Interviewer: The target is a bacterial heavy-metal-associated domain-containing protein: MNDTALKNKVIQTLLDIIPHLEIAHHIPGRIRLRISFSGIESLQGVDLGNHVNQIPGILSVRVNALALSAVVEYDPERLDPGLWEALAGLKDRPEQTKEVVDRLLALWG

The starting binder is a nanobody: QVQLVESGGGLVQAEGSLRLSCLVSGDLFEYSQYGWYRQAPGKQREFVARILVSGITSYADSVRGRFTISKDNSKKTLYLQMGSLQPEDTAVYYCRLEGSPDYWGQGTQVTVSS

Predicted starting complex, target first:
């Protein structure tokens, strides 16, 4: 799998998650993400933990599978805190999807 | 302003096959997840199949093994291949762009005789 295929897999997995994604708590460098209960059936078969670890700037991911939540620690100078907010907002602003995907892809560049 | 237009419905004999299509307008097709739902007379609309952005699929138990959901990003078209059709599959079938907001097609009638 080349680097382009890997990036696309990460992006596609994030886009699978976004309709169900909520930010529970966020400060620069640390974010708690939650999957709404509507996502339990819809996301069966999606590998939620592995693809997030591949995003540049992520330092650690701690998953609570029973609560469908994760705490992500990241380098805010590498990964803009505003990008998380933009991602979580895509369900309400789907026209911004291409712009946000471009921002994500720029992390590898 | 997303529009979804279903086609391919009709009358088919039991054990027959039918392929439904759903053409989706706009530039966000490849970034969205889609489903098929159906509603028989006097019943609530029920889930049939879903396909995620990544291509992962899921099915209602009543259709697993008989129906296949797929998509073609270049044609902006969602498909439902239905095989081994039975009279209880008779319903109006709807495609859906799943999200907030949800977008629905107008529906296409599938009638399975005998």
């Amino acid at each position: 799998m080349n680097d382009t295929a890997l990036k696309n897999k990460v992006i596609q997995t994030l886009l699978d998650i976004i309709p169900h994604l909520e930010i529970a708590h966020h400060i620069p460098g640390r974010i708690r993400l939650r999957i709404s209960f509507s996502g339990i059936e819809s996301l069966q078969g999606v590998d939620l933990g592995n693809h997030v670890n591949q995003i540049p700037g992520i330092l650690s991911v701690r998953v609570n599978a029973l609560a469908l939540s994760a705490v992500v620690e990241y380098d805010p100078e590498r990964l803009d805190p505003g990008l998380w907010e933009a991602l979580a907002g895509l369900k309400d602003r789907p026209e911004q999807t291409k712009e946000v995907v471009d921002r994500l892809l720029a992390l590898w560049g | 302003q997303v529009q979804l237009v279903e086609s391919g419905g009709g009358l088919v004999q039991a054990e027959g096959s039918l392929r439904l299509s759903c053409l989706v307008s706009g530039d966000l097709f490849e970034y969205s997840q889609y489903g098929w739902y159906r509603q028989a007379p006097g019943k609530q609309r029920e889930f049939v199949a879903r396909i995620l952005v990544s291509g992962i699929t899921s099915y209602a138990d009543s259709v697993r093994g008989r129906f296949t959901i797929s998509k073609d990003n270049s044609k902006k078209t969602l498909y439902l291949q239905m095989g081994s059709l039975q009279p209880e599959d008779t319903a109006v079938y709807y495609c859906r762009l799943e999200g907030s907001p949800d977008y629905w097609g107008q529906g296409t009638q599938v009638t399975v005789s005998s």

Numbering is sequential along each chain, with no antibody scheme. Where do they meet?

Designer: Binder CDR1 lies against target L15, P94, T97 and K98, with Q33 hydrogen-bonding to the backbone of target D16. In CDR2, L52 touches D16, V53 and S54 hydrogen-bond to it, and I56 meets target V46. All structures and outcomes here are computed, with no experiment behind them.

Interviewer: We compare each design with the best so far, the reference. What does L52→H/S54→I do in CDR2?

Designer: It is predicted to weaken binding greatly, and no reliable pose emerges. Isoleucine lacks the hydroxyl that S54 offers target D16, a plausible cause, though histidine may contribute.

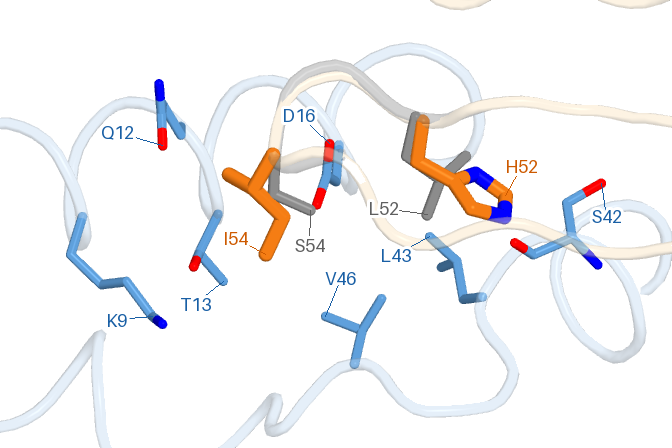
L52→H/S54→I overlaid on the reference pose near target D16, with old side chains gray, new ones orange and target residues blue. The close-ups each come from a single predicted structure, whose polar contacts are dashed; some don't hold up in repeat predictions, and the text doesn't count them.

Interviewer: And L28→F/R50→T, in CDR1 and CDR2?

Designer: The pair is predicted to be neutral. F28 extends leucine's contact with target P94 to E95 and T97, while T50 loses a faint touch on target S42. The broader contact brings no net gain, so the reference stays.

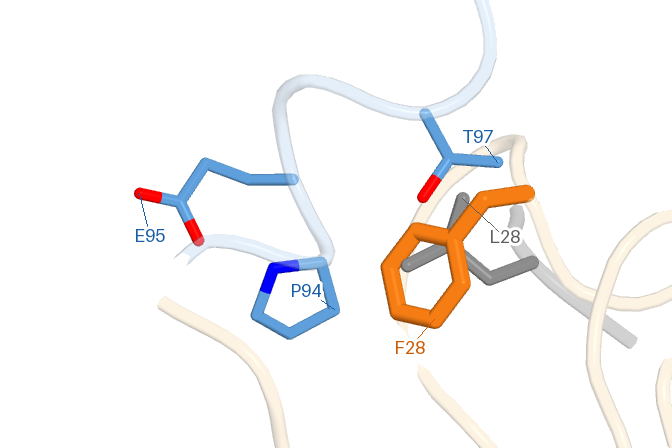
L28→F beside target P94, E95 and T97.

Interviewer: What about L28→I/S54→N?

Designer: Computed binding goes down sharply, with no dependable pose. Asparagine can hydrogen-bond, but may be too large to reproduce serine's fit against target D16.

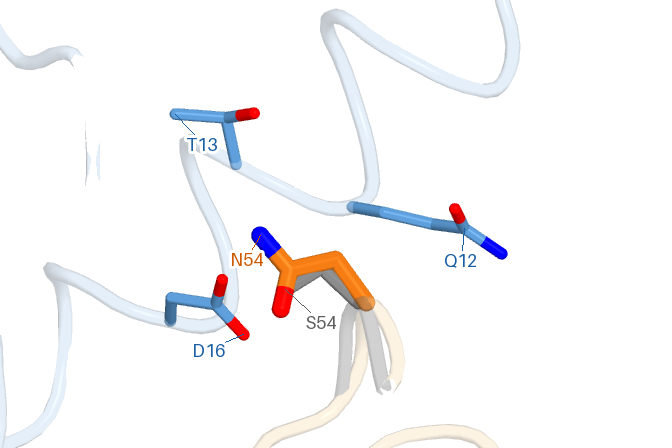
S54→N overlaid on the reference pose near target Q12, T13 and D16.

Interviewer: How does Y31→W/L52→Y, enlarging a residue in each loop, fare?

Designer: It is expected to be a much weaker binder. W31 keeps target L15 but leaves T97 and K98 for N8, I11, Q12 and V101, and Y52 adds target L43. The nanobody shifts, losing Q33's hydrogen bond and I56's contact. The added bulk seems to displace it.

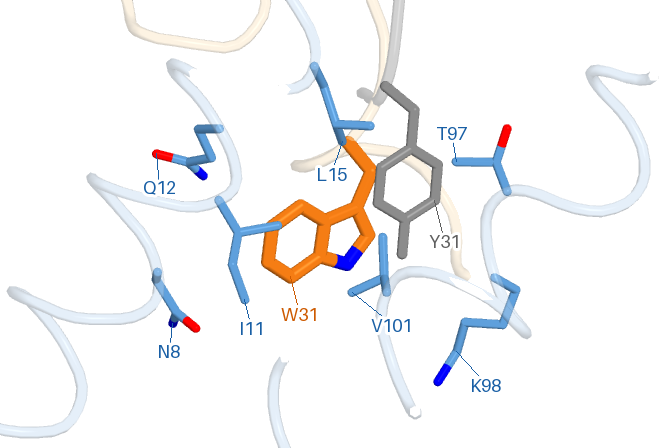
Y31→W among target N8, Q12, L15, T97 and K98.

Interviewer: What of R50→Y/I56→L in CDR2, with S100→P in CDR3?

Designer: That design is predicted to bind far worse. Only I56 had a firm contact, with target V46, and without a credible new pose the cause remains open.

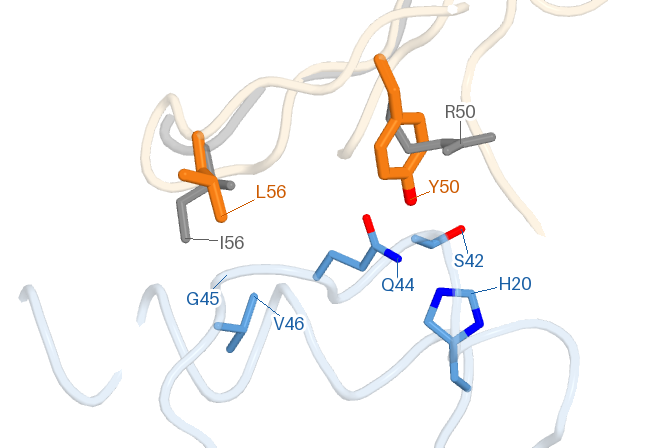
R50→Y/I56→L overlaid on the reference pose near target S42 and V46.

Interviewer: And L28→I/S100→G?

Designer: This is predicted to strengthen binding and becomes the reference. I28 reaches target E95 and T97 as well as P94, whose nonpolar ring also gains binder L97 and Y103. G100 only grazes target K91. Phenylalanine made similar contacts without benefit, so they are an incomplete explanation. Since I28 is tolerated here, S54→N probably caused the earlier loss.

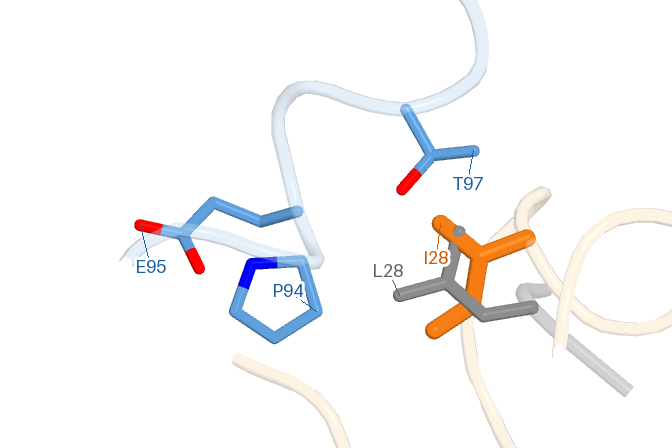
L28→I beside target P94, E95 and T97.

Interviewer: What happens with R50→L/L52→Y?

Designer: Computed binding falls steeply. L50 loses its light touch on target S42, while Y52 spreads from target D16 to S42 and L43. Both designs with Y52 shift and pull I56 off target V46, suggesting the ring is too big.

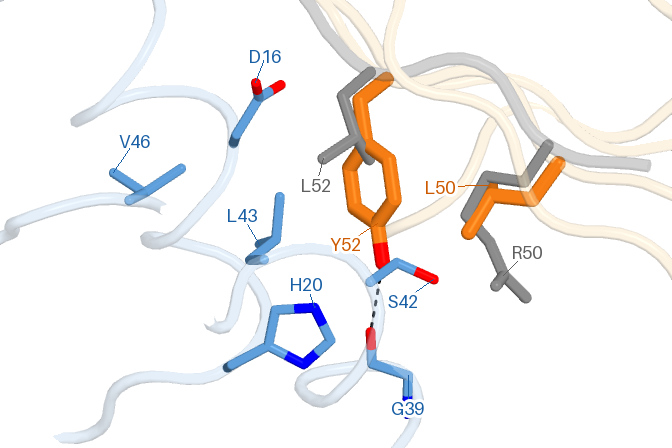
R50→L/L52→Y near target D16, S42, L43 and V46.

Interviewer: How about Q33→P/Y34→F in CDR1, with P101→R in CDR3?

Designer: They are predicted to be beneficial and all carry forward. P33 keeps target P19 but gives up glutamine's hydrogen bonds to the L15 and D16 backbone. F34, like tyrosine, makes no lasting contact. R101 forms a salt bridge with target D92, which proline only brushed. Binder V2 gains target P94 and R50 settles against S42, while I28 loses P94 and E95. Charge pairing may help, but no substitution is isolated.

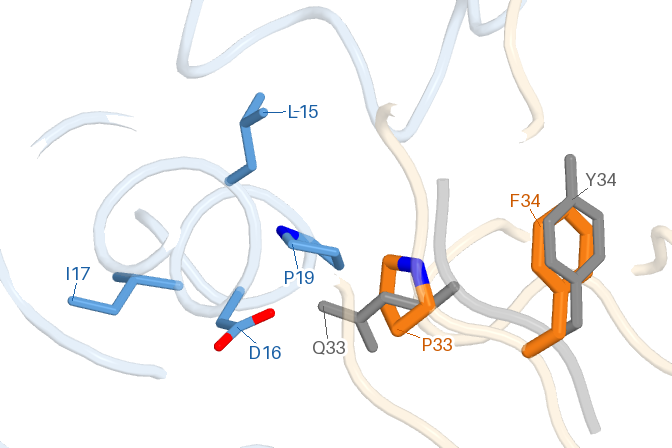
Q33→P/Y34→F near target L15, D16 and P19.

Interviewer: And Y31→E/V53→N/Y103→V, one in each CDR?

Designer: Predicted binding is far weaker, and the pose is uncertain. Y31 covered target L15, T97, K98 and V101, V53 met Q12 and L15, and Y103 met P94. Polar or smaller replacements probably sacrifice that nonpolar packing.

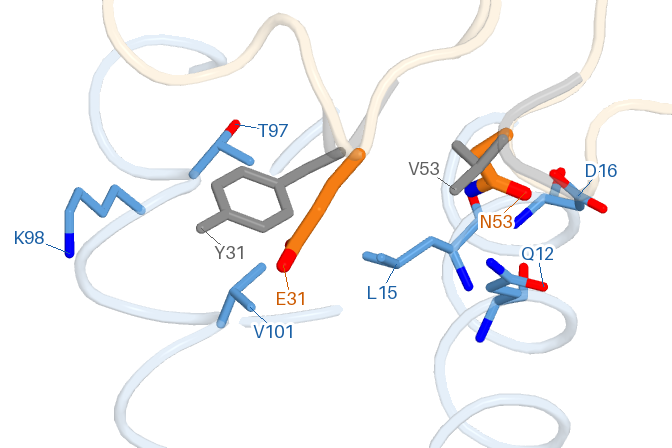
Y31→E/V53→N overlaid on the reference pose near target Q12, L15 and V101.

Interviewer: What does D27→N in CDR1 do with L97→M/Y103→R in CDR3?

Designer: The set is predicted to be strongly deleterious. N27 loses aspartate's charge and its contact with target K98. Both CDR3 positions release target P94, as does binder V2, so that nonpolar cluster appears to come apart.

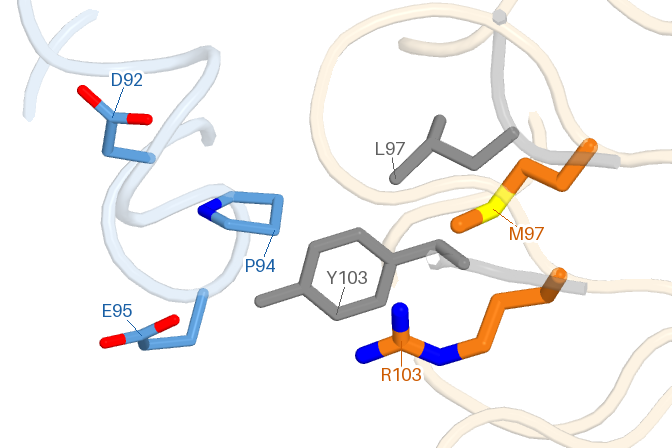
L97→M/Y103→R near target D92, P94 and E95.

Interviewer: And L97→Q/E98→D, both in CDR3?

Designer: It is predicted to bind much worse. Polar Q97 leaves target P94, and D98 keeps only a glancing touch on target P19. Binder I28 regains P94, but V2 loses it and D27 loses target K98. Leucine's nonpolar shape may anchor this patch.

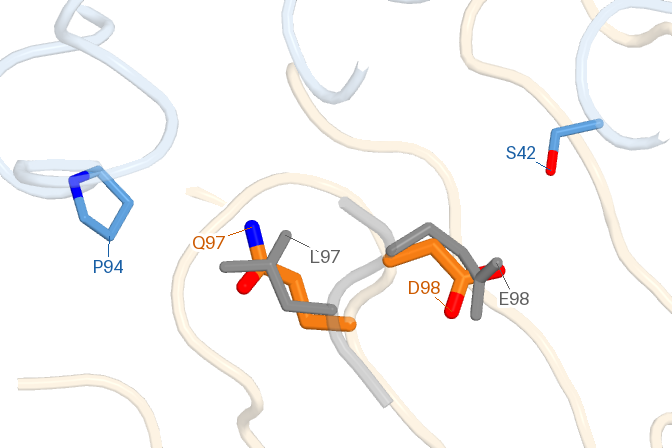
L97→Q/E98→D near target S42 and P94.

Interviewer: What about D27→G/I28→D/R50→I?

Designer: Expect a far weaker binder, with no trustworthy pose. These positions contacted target K98, T97 and S42, respectively. Aspartate at 28 may suit the region near target P94 and acidic E95 poorly, but any of the three could matter.

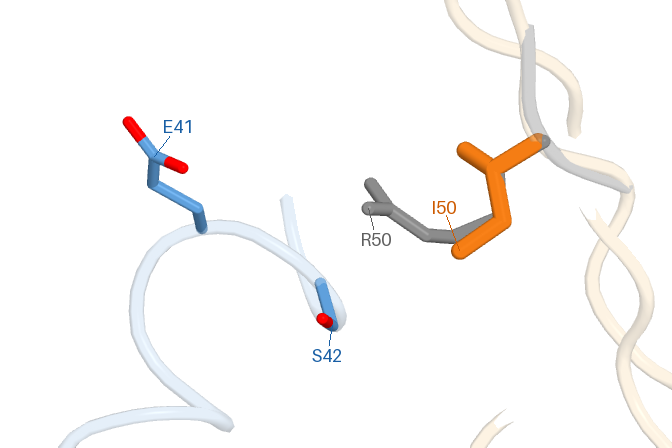
R50→I overlaid on the reference pose near target E41 and S42.

Interviewer: And T57→I in CDR2, with G100→S restoring the original serine?

Designer: Computed binding goes up, making this the reference. Position 57 has no stable target contact either way, and 100 still just skims target K91. Binder V2 gains target E95 and I28 recovers P94. The effect may be indirect, as the substituted residues' own contacts don't explain it.

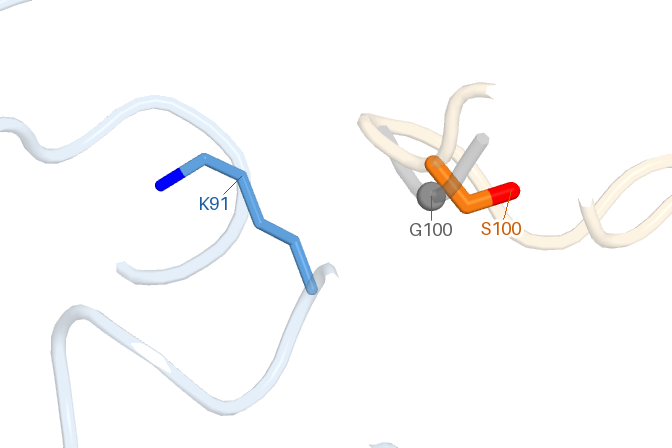
G100→S beside target K91.

Interviewer: How does D27→S/S32→P in CDR1 fare with V53→T?

Designer: It is predicted to weaken binding considerably. T53 keeps valine's contacts and adds a hydrogen bond to target D16, but S27 loses target K98 and P32 loses a slight touch on T97. Losing the charge or constraining the loop may outweigh that bond.

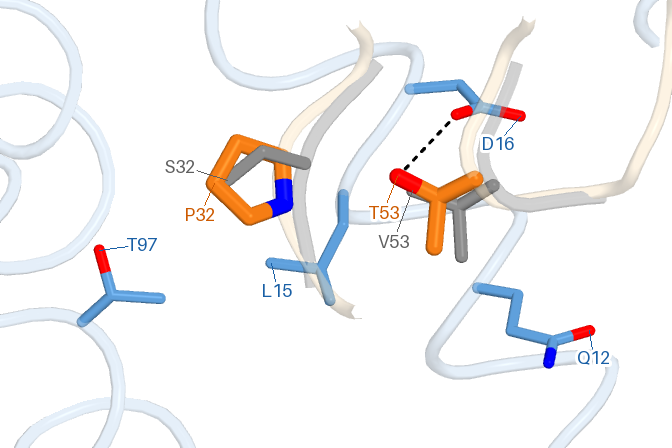
S32→P/V53→T near target Q12, L15, D16 and T97.

Interviewer: What of S54→H/S100→D?

Designer: Computed binding drops a long way, leaving no convincing pose. Position 100 was marginal, whereas S54 hydrogen-bonded to target D16. All three larger replacements at 54 accompany an unresolved pose, suggesting little room there.

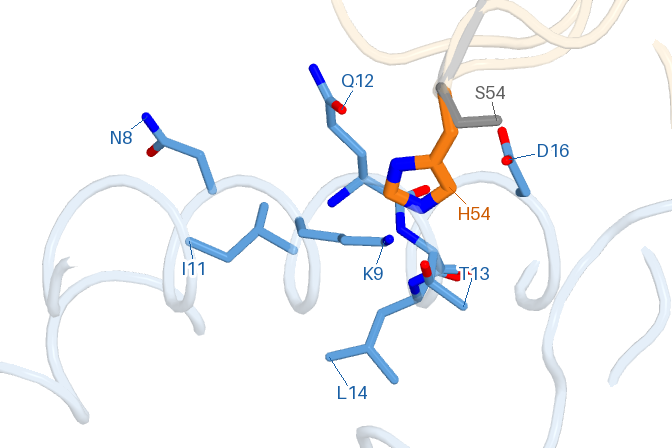
S54→H overlaid on the reference pose near target Q12, T13 and D16.

Interviewer: And L97→F/S100→D?

Designer: This is expected to be a much weaker binder. D100 gains a salt bridge with target K91, but F97 and binder V2 lose target P94, and P33 loses P19. Methionine, glutamine and phenylalanine all lose that contact at 97, so shape probably matters alongside hydrophobicity.

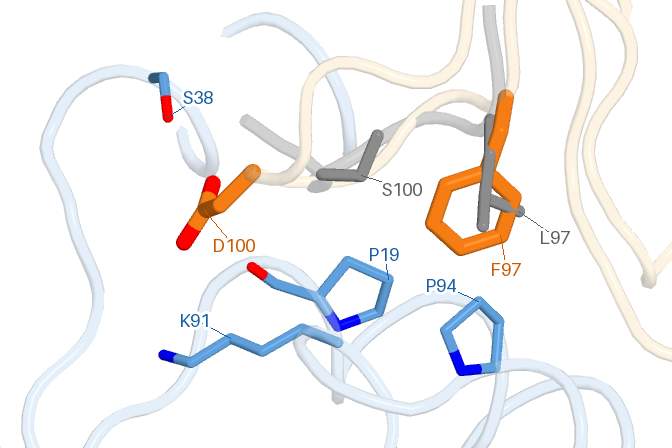
L97→F/S100→D near target P19, K91 and P94.

Interviewer: What about I28→L with G99→D in CDR3?

Designer: It is predicted to be highly deleterious. L28 keeps target T97 but trades P94 for E95 and K98. D99 meets P94, whereas glycine lightly touched target P19, H20 and K91. The pose shifts, detaching binder V2 and D27, perhaps because a side chain at 99 crowds the interface.

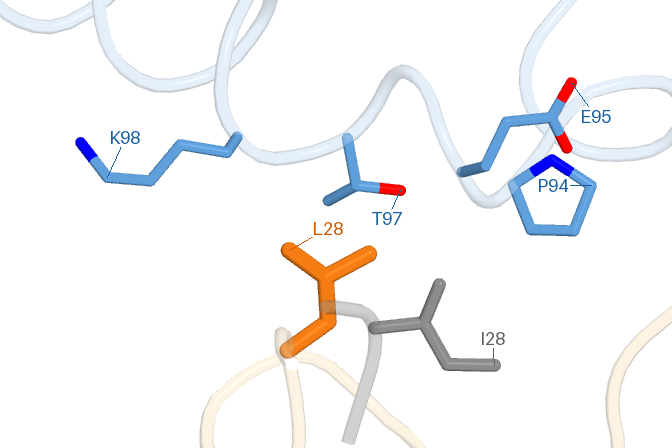
I28→L beside target P94, E95, T97 and K98.

Interviewer: Which design is best overall?

Designer: The one carrying L28→I/Q33→P/Y34→F/T57→I/P101→R. It is predicted to bind far better than the start, with a confidently modelled interface, although R101's salt bridge is not among its steady contacts.

Its sequence is: QVQLVESGGGLVQAEGSLRLSCLVSGDIFEYSPFGWYRQAPGKQREFVARILVSGIISYADSVRGRFTISKDNSKKTLYLQMGSLQPEDTAVYYCRLEGSRDYWGQGTQVTVSS

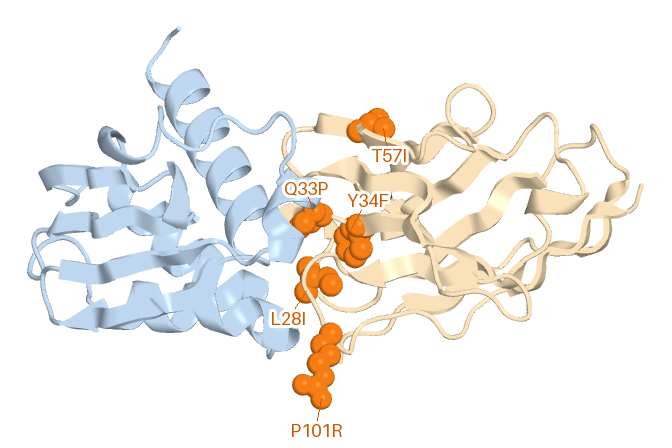
The whole final complex, target pale blue and binder pale orange, with side chains that differ from the start as orange spheres.

Interviewer: What does this target want from a binder?

Designer: The predictions favor two anchors. Target D16 takes hydrogen bonds from the backbone of binder V53 and from small, hydroxyl-bearing S54, flanked by moderately sized L52, with I56 on target V46. Target P94 takes a nonpolar cluster of binder V2, I28, L97 and Y103. Around these, the models favor aromatic Y31 against target L15, T97 and V101, acidic D27 by K98, P33 against P19 and R50 by S42.

They disfavor extra bulk at binder 52, 54 and possibly 31 and 99, replacing L97, and gaining a polar bond at the expense of existing packing. Because substitutions always came in groups, each preference remains an inference.